Biochemist: The target is a lysozyme from Hyphomicrobiales: MRKCLAAPDAVPDKPYVAFLSLSYNIGTGAFCGSTVARRANAGDFRGACNAIPMWNRAGGQVVPGLINRRADEQRLCLEGTR

The starting antibody Fv, numbered sequentially along each chain, is: VH: QVQLQESGPGLVKPSETLSLTCTVSGGSISSGGSSWGWIRQPPGKGLEWIGSIYPNGLTYYNPSLKSRVTISVDTSKNQFSLKMNSMTAADTAVYYCARLEFLRSPERPNIPLPVIAYWGQGTLVTVSS VL: QSALTQPPSVSGAPGQRVAISCTGSSANIGDGRSFHWYQQLPRTAPKLLIYGNSNRPSGVPDRFSGSQSGTSASLVITGLQPEDEADYFCQSYDSDHEQRVFGTGTKVTVL

The two are predicted to dock like this:
């Protein structure tokens, strides 16, 4: 996950944990190419948090369990952007 | 302390590629927490973001320019560069290189803000036959 | 196509107060985002004047102040000086278009 971030030490703690949880679930390759990573690297951490819910599919299908996990990750992430 | 100097041709023919270099002095381009960017200003007009690069090679481009723009870094020369393809008269502008830094505000001290902290002098690029 | 709209010009006599507005064209600019301000003196590069809505870098006089409300920001110059005659640009970030967006610019004239 850190290799996908241009300035990993600039990422606030709660967004960092959320990004780590997401990266672990979707894989480092997918995280590096994600809108989440792009926005974080632009310094738009709130926008990065709001992109987390885009990752709700497995095998081309929306998975309800992923929706719930993404919402929890997003909530944690947004707490660190206030 | 940190200084930025643009260099490159002042005149470019239509359809050709602009190539500019920014030389960084008074600090290392590889310093953590900074990114390096390009901004342009048509004569008598406003500012337009072109894009930026981190020392590790990650790039972020203005979507309206992305198909024509490449930004690169050469850490051994303490330089970063802009290439812009297919130049037209609409691309005539002063081109600035810049250093972006993360700054923190008292209102939200946990949120670093990527701010354009230092600007080069600017170089006029004219696109003309 | 995101833009930050500023008045084209404002003017004031020495010692007076002028204010420059900066208004985002969409809700994804401004709210929850910080505004930055740059001063561009005639024939020079811009320089950072205000960051994070209201913070002055070292060397910027306290007669410059900034604020933010909703999707709008304001730069205020009190005790207007002849050397304050310049172009002023706000800047923020548009998440939907993933780009830094500058305001249209305001020329301050000292009468």
């Amino acid at each position: 996950m850190r290799k996908c971030l241009a300035a990993p030490d600039a990422v606030p703690d709660k967004p960092y944990v959320a990004f780590l949880s997401l990266s672990y679930n979707i894989g480092t390759g997918a995280f590096c190419g994600s809108t989440v990573a792009r926005r974080a690297n632009a310094g738009d951490f709130r926008g990065a948090c709001n992109a987390i819910p885009m990752w709700n599919r497995a095998g081309g299908q929306v998975v309800p369990g992923l929706i719930n996990r993404r919402a929890d990750e997003q909530r944690l992430c947004l707490e660190g952007t206030r | 302390q940190v200084q930025l100097q643009e260099s490159g041709p002042g005149l470019v023919k239509p359809s050709e590629t602009l190539s500019l270099t920014c030389t960084v002095s008074g600090g290392s381009i590889s310093s953590g927490g900074s990114s390096w960017g390009w901004i342009r200003q048509p004569p008598g007009k406003g500012l337009e973001w072109i894009g930026s690069i981190y020392p590790n090679g990650l790039t972020y481009y203005n979507p309206s320019l992305k198909s024509r723009v490449t930004i690169s870094v050469d850490t051994s020369k303490n330089q970063f560069s802009l290439k812009m393809n297919s130049m037209t008269a609409a691309d005539t502008a002063v081109y600035y290189c810049a250093r972006l830094e993360f700054l923190r505000s008292p209102e939200r001290p946990n949120i670093p803000l990527p701010v354009i902290a230092y600007w080069g002098q600017g170089t006029l690029v004219t696109v003309s036959s | 196509q995101s833009a930050l709209t500023q008045p084209p010009s404002v003017s004031g006599a020495p010692g007076q107060r002028v204010a420059i507005s900066c208004t985002g064209s969409s809700a994804n600019i401004g709210d929850g985002r910080s505004f930055h301000w740059y001063q561009q003196l005639p024939r020079t590069a811009p320089k950072l004047l205000i960051y994070g809505n209201s913070n002055r870098p070292s060397g910027v006089p306290d007669r410059f102040s900034g604020s933010q409300s909703g999707t709008s920001a304001s730069l205020v110059i009190t005790g207007l000086q002849p050397e304050d005659e310049a172009d002023y640009f706000c800047q923020s970030y548009d998440s939907d278009h993933e780009q830094r967006v500058f305001g249209t610019g305001t020329k301050v004239t000292v009468l």

Structural biologist: All the structures and effects of sequence changes here are computed predictions, not measurements.

Biochemist: Explain what heavy I116F does to binding.

Structural biologist: It is predicted to enhance binding, so this mutant becomes the running best. Neither isoleucine nor phenylalanine at this CDR-H3 position keeps a steady contact with the target. The ring may help support the loop, but the contacts don't explain the gain.

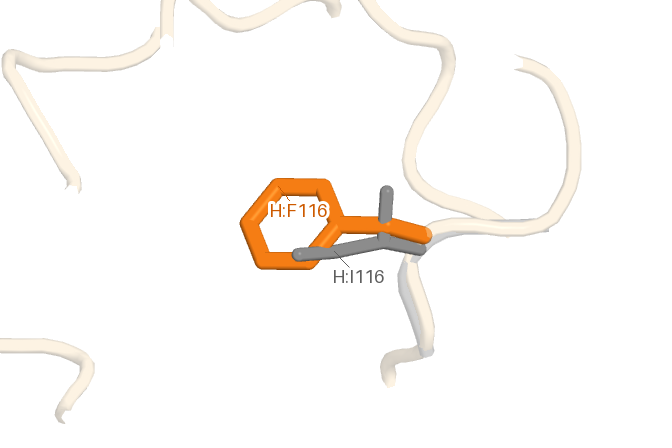
Heavy I116F has no target residue near enough to draw; close-ups show old side chains in gray, new ones in orange and target residues in blue. Throughout, dashed lines are the polar contacts of just the one model drawn; the text goes by what most predictions agree on, which may be fewer bonds.

Biochemist: Does heavy N56Y + F102T reduce binding?

Structural biologist: Yes, the predicted loss is large. In the running best, heavy N56 in CDR-H2 grazes target K3, L5 and A6, while heavy F102 in CDR-H3 rests against target A10. The mutant can't be placed reliably on the target. A small, polar threonine may cover that alanine poorly, but the bulky tyrosine could also be responsible.

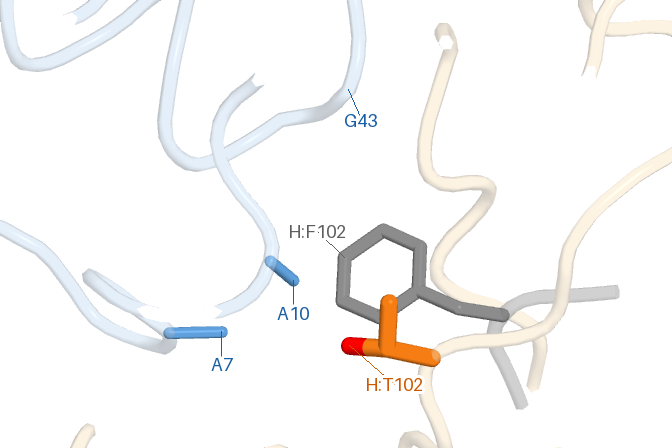
Heavy F102T is shown with target A7, A10 and G43.

Biochemist: Would heavy N110Y hurt the antibody's grip?

Structural biologist: Yes, it is expected to weaken it. Heavy N110 in CDR-H3 only brushes target P12, and with tyrosine the modelled complex is uncertain. Perhaps the ring fits the loop poorly, though so light a contact tells us little.

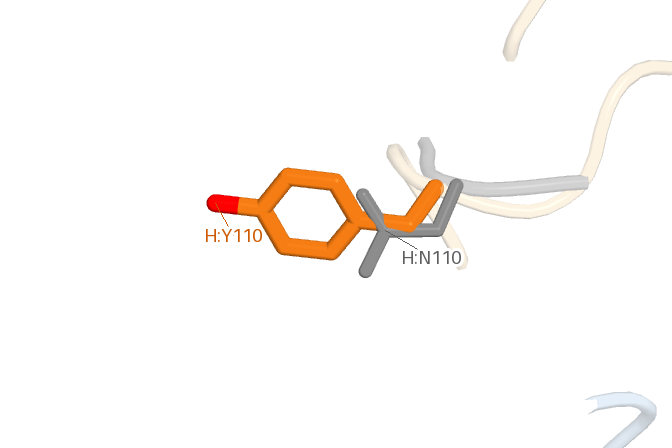
Heavy N110Y is shown with no target residue within drawing range.

Biochemist: Weaker or stronger with light Y93G?

Structural biologist: Much weaker, by prediction. Light Y93 in CDR-L3 lies against target A42 and D44, and the mutant has no dependable binding arrangement. Glycine removes the whole side chain, probably leaving a gap and loosening the loop.

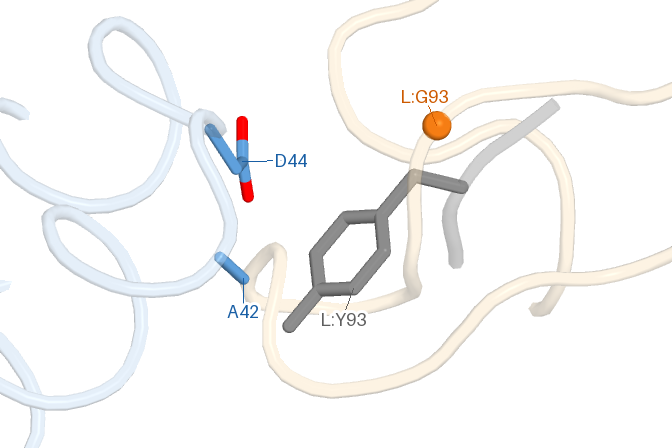
Light Y93G, overlaid on the earlier design's pose, is shown with target A42 and D44.

Biochemist: What's the likely effect of heavy R104I + I111R?

Structural biologist: Likely a large loss in binding. Within CDR-H3, heavy R104 skims target A10, and heavy I111 nestles against target P12 and T81. The mutant's placement is uncertain. A charged arginine may suit that largely nonpolar spot poorly, but I can't separate its effect from the change at 104.

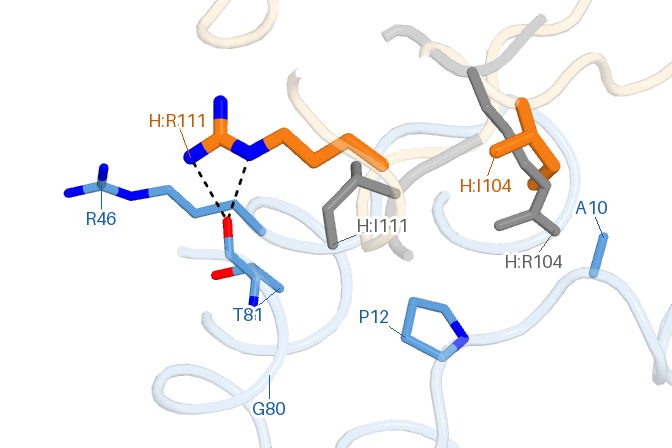
Heavy R104I + I111R is shown with target A10, P12, R46, G80 and T81.

Biochemist: Explain what heavy P112K + P114L does.

Structural biologist: It greatly enhances predicted binding, and both CDR-H3 changes join the running best. Heavy P112 sits against target A10, P12 and F45. Lysine keeps the A10 contact, gives up the others and hydrogen-bonds to the backbone of target D9. Heavy L114 covers target G43, as the proline does.

CDR-H2 shifts too. Heavy Y54 and L58 settle against target N41, and the backbone of heavy T59 bonds to target R38. Heavy L58 leaves target A6, and hydrogen bonds disappear from heavy Y60 to target N41 and from heavy R108 to the target T81 backbone. Removing the rigid prolines may let the antibody reseat, though neither change earns the credit alone.

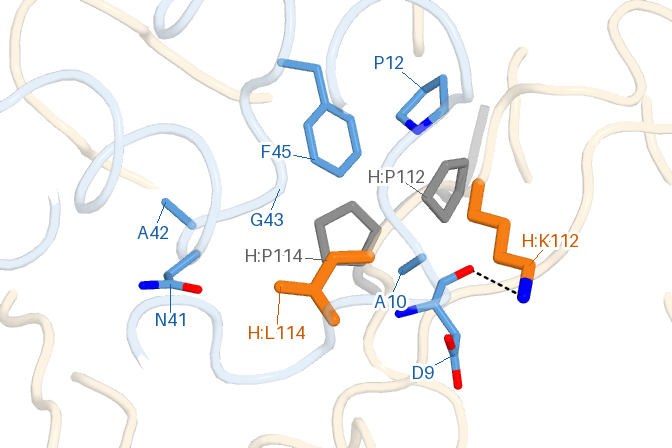
Heavy P112K + P114L is shown with target D9, A10, P12, N41, A42, G43 and F45.

Biochemist: Does heavy Y60R reduce binding?

Structural biologist: Yes, sharply, according to the prediction. Heavy Y60 in CDR-H2 spans target R38, N41 and A42, hydrogen-bonding to the backbones of R38 and A42. Arginine retains only the interactions with R38, and the heavy T59 bond goes. Light E98 gains a salt bridge to target R39, apparently not enough to compensate. A flat ring probably suits this helix better than another positive charge.

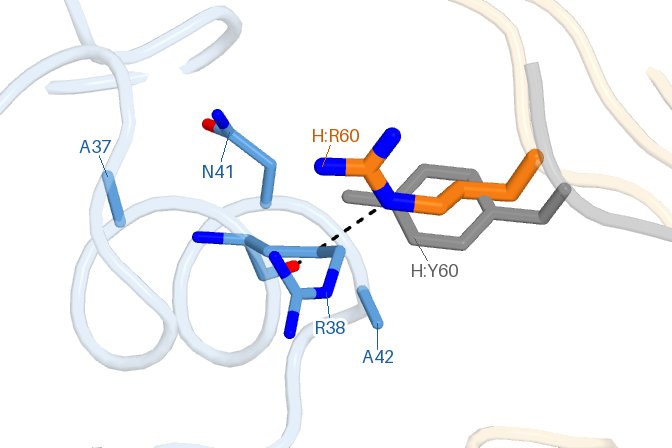
Heavy Y60R is shown with target A37, R38, N41 and A42.

Biochemist: Would light R100F hurt the grip?

Structural biologist: Yes, predicted binding weakens. Light R100 in CDR-L3 donates a hydrogen bond to the backbone of target A42. Phenylalanine touches that alanine but can't supply the bond. Heavy Y54 and L58 also lose their snug fit against target N41, and heavy T59 its bond. New contacts, including heavy L58 with target A6 and heavy L114 with target A42, don't seem to make up for this.

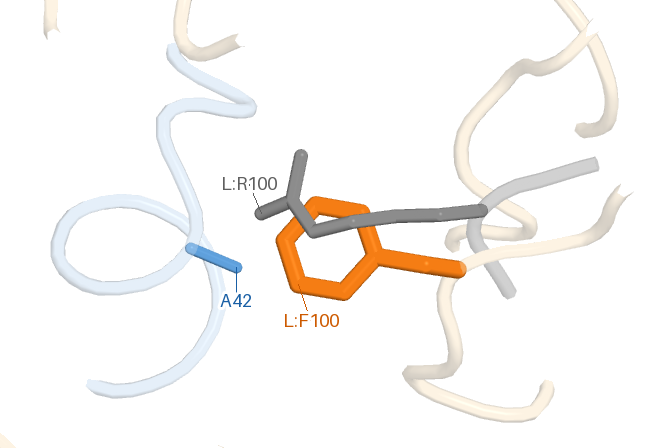
Light R100F is shown with target A42.

Biochemist: Weaker or stronger with heavy I111L + L114P?

Structural biologist: Far weaker, as modelled. Heavy I111 presses against target T81, whereas leucine only grazes target P12, F45 and G80. The restored proline at heavy 114 still meets target G43. Isoleucine's branching may fit better, or proline may constrain the loop unfavorably, or both.

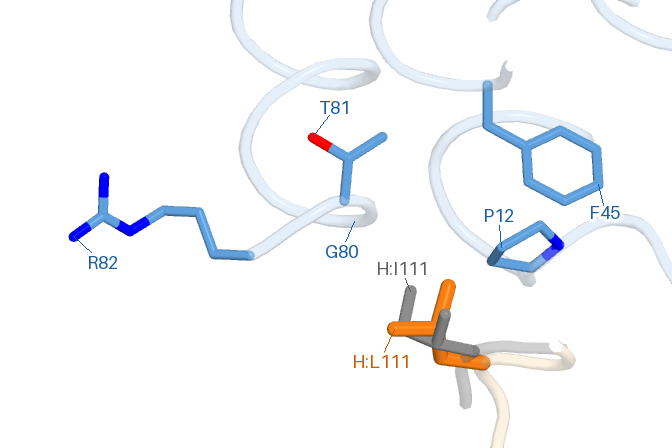
Heavy I111L is shown with target P12, F45, G80, T81 and R82.

Biochemist: What's the likely effect of heavy T59I?

Structural biologist: Likely a steep drop in binding. The backbone bond from heavy T59 to target R38 vanishes, and isoleucine makes no lasting contact. Heavy Y60 loses its bonds to the target R38 and A42 backbones, and heavy L58 leaves target N41. Bonds do form from heavy N56 to the target L5 backbone and heavy Y60 to target N41. Since isoleucine has the same backbone, I infer that threonine's side chain helps position CDR-H2.

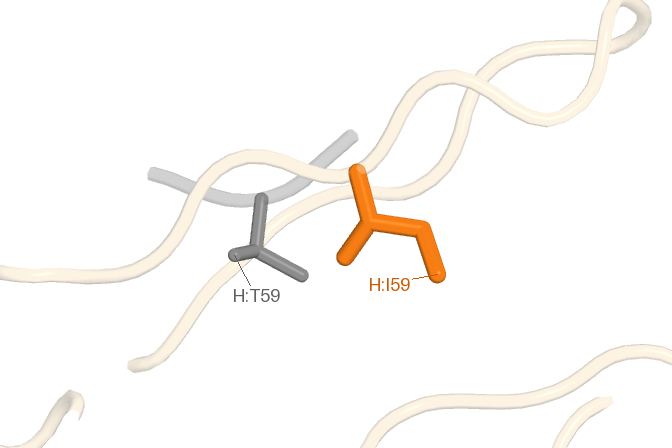
Heavy T59I is shown without target residues, as none is near enough.

Biochemist: Explain what heavy T59S + light Y93V does.

Structural biologist: It impairs predicted binding. Serine also loses the bond to target R38, so a hydroxyl alone seems insufficient at heavy 59. Valine at light 93 still touches target D44, as tyrosine does, though with a smaller side chain. Either change could contribute.

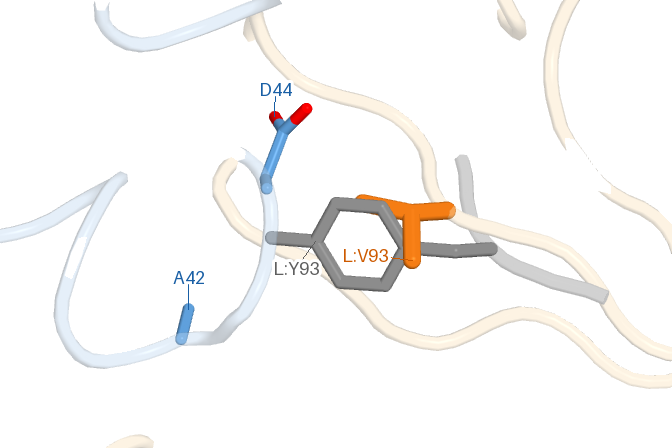
Light Y93V is shown with target A42 and D44.

Biochemist: Does light Y93K + E98S reduce binding?

Structural biologist: Yes, the computed loss is large. Lysine keeps the contact with target D44 but forms no salt bridge. Light E98 in CDR-L3 lies along target R38 and pairs with its charge, while serine merely brushes target A42. Light S95 also loses its hydrogen bond to target D44. Removing the charge pair plausibly matters, but its share is unknown.

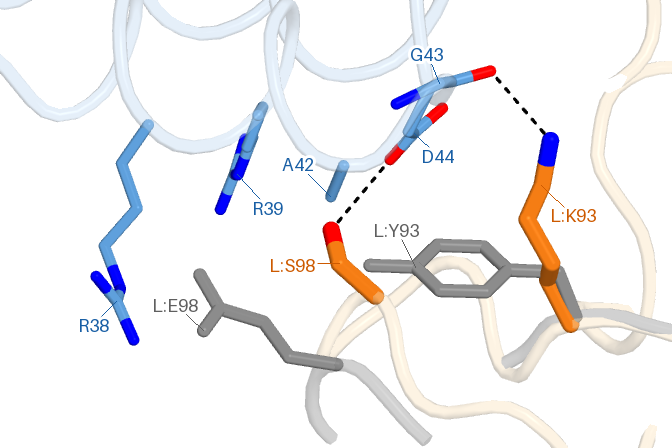
Light Y93K + E98S is shown with target R38, R39, A42, G43 and D44.

Biochemist: Would heavy N56K + Y60L hurt the grip?

Structural biologist: Yes, it should weaken it greatly. Heavy N56 hardly reaches target A6, and lysine gains hydrogen bonds to the backbones of target K3 and L5. But leucine at heavy 60 trades tyrosine's bonds and broad coverage for a faint touch on target A42. Heavy Y54 shifts from target A6 to A42 and loses its bond to the N41 backbone, and the heavy T59 bond goes too. That fits an important role for heavy Y60, without clearing the lysine.

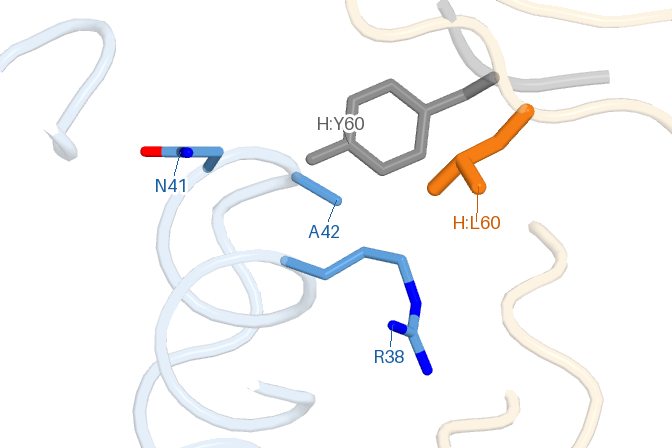
Heavy Y60L is shown with target R38, N41 and A42.

Biochemist: Weaker or stronger with heavy P106K + L113Y?

Structural biologist: Stronger, by prediction, and this becomes the running best. Neither CDR-H3 position steadily contacts the target before or after. However, heavy N110 now lies against target P12 and D13 and hydrogen-bonds to D13, including its backbone. One or both changes may reshape the loop to bring that asparagine into play.

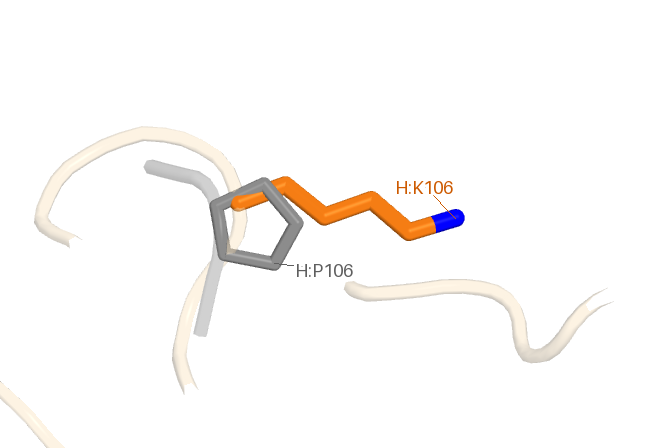
Heavy P106K is shown with no target residue close enough to include.

Biochemist: What's the likely effect of heavy N110V + light R100E?

Structural biologist: Likely a major loss in binding. Valine lacks asparagine's amide, loses the bonds to target D13 and only skims target P12. Glutamate can't donate arginine's bond to the target A42 backbone. Heavy T59 and Y60 also lose their bonds at target R38 and A42, although Y60 gains one to target N41. Both changes remove polar anchors, so I can't apportion the loss.

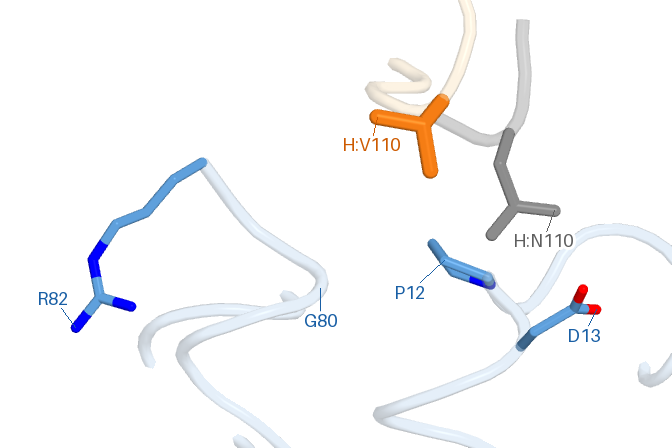
Heavy N110V is shown with target P12, D13, G80 and R82.

Biochemist: Explain what heavy K112L does.

Structural biologist: It is predicted to impair binding. Leucine preserves the contact with target A10 but loses the bond to the target D9 backbone. Heavy N110 also loses its close fit against target P12 and D13 and its bond to the D13 backbone. Lysine's amino group therefore seems to help anchor this stretch of CDR-H3.

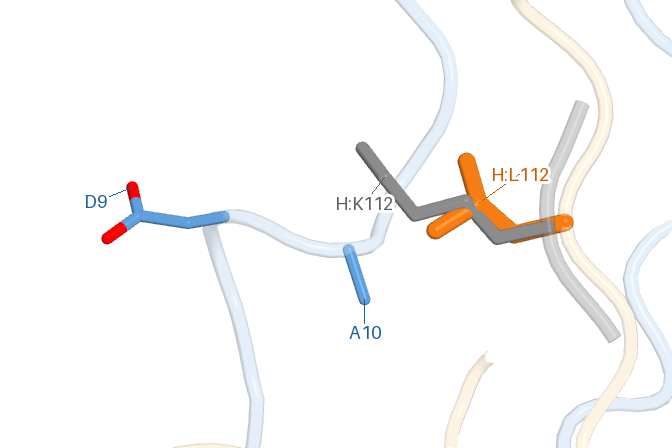
Heavy K112L is shown with target D9 and A10.

Biochemist: Does heavy Y54L + light R100K reduce binding?

Structural biologist: Yes, greatly, in the prediction. Leucine still meets target A6 and N41 but lacks tyrosine's bond to the N41 backbone. Lysine keeps arginine's charge yet loses the bond to target A42, scarcely touching it. Heavy Y60 also loses its bond to A42, and heavy F102 leaves target A7. Preserving hydrophobicity and charge seems insufficient, though either change might dominate.

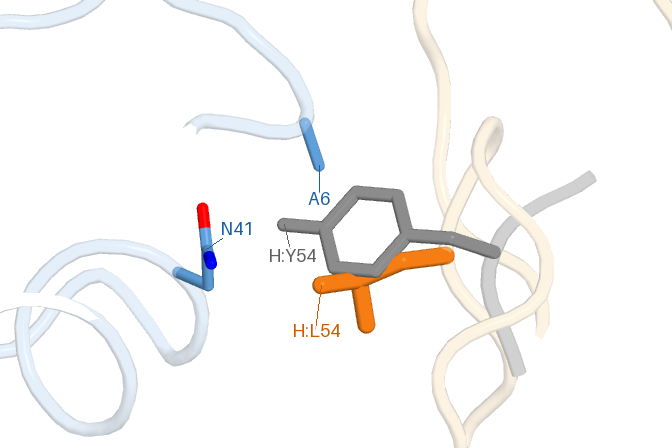
Heavy Y54L is shown with target A6 and N41.

Biochemist: Which design is best overall?

Structural biologist: The one carrying heavy P106K + P112K + L113Y + P114L + I116F, with the light chain unchanged. Its modelled interface is confident, and it is predicted to bind far better than the start.

Its sequence is: VH: QVQLQESGPGLVKPSETLSLTCTVSGGSISSGGSSWGWIRQPPGKGLEWIGSIYPNGLTYYNPSLKSRVTISVDTSKNQFSLKMNSMTAADTAVYYCARLEFLRSKERPNIKYLVFAYWGQGTLVTVSS VL: QSALTQPPSVSGAPGQRVAISCTGSSANIGDGRSFHWYQQLPRTAPKLLIYGNSNRPSGVPDRFSGSQSGTSASLVITGLQPEDEADYFCQSYDSDHEQRVFGTGTKVTVL

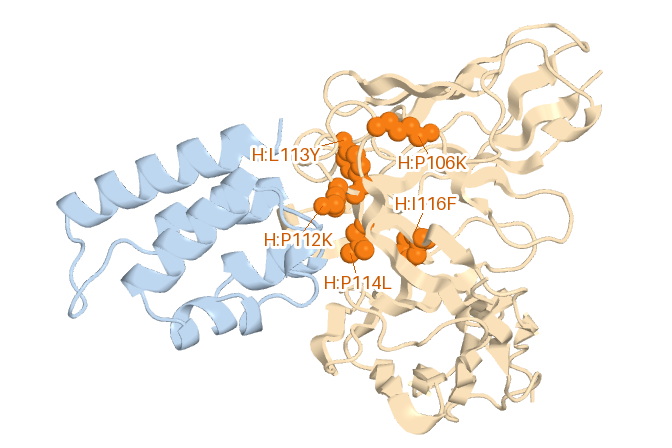
The final complex shows the target in pale blue, the antibody in pale orange and side chains that differ from the start as orange spheres.

Biochemist: What does this target want from a binder?

Structural biologist: The predictions favor close coverage of target R38 through D44, with hydrogen bonds to its exposed backbone. Single changes support tyrosines at heavy 60 and light 93, threonine at heavy 59 and arginine at light 100. Along target D9 to D13, they favor lysine at heavy 112 and asparagine at heavy 110. Away from direct contact, phenylalanine is preferred at heavy 116.

Evidence from paired changes is less certain, but points to keeping heavy Y54 at target N41, light E98 opposite target R38, and hydrophobic heavy F102, I111 and L114 against target A10, T81 and G43, respectively. The predictions also favor retaining heavy K106 and Y113, which may help shape CDR-H3. They argue against shrinking the interface aromatics, replacing hydrogen-bond donors with hydrophobic side chains, putting a positive charge at heavy 60, or assuming that a similar side chain will fit equally well.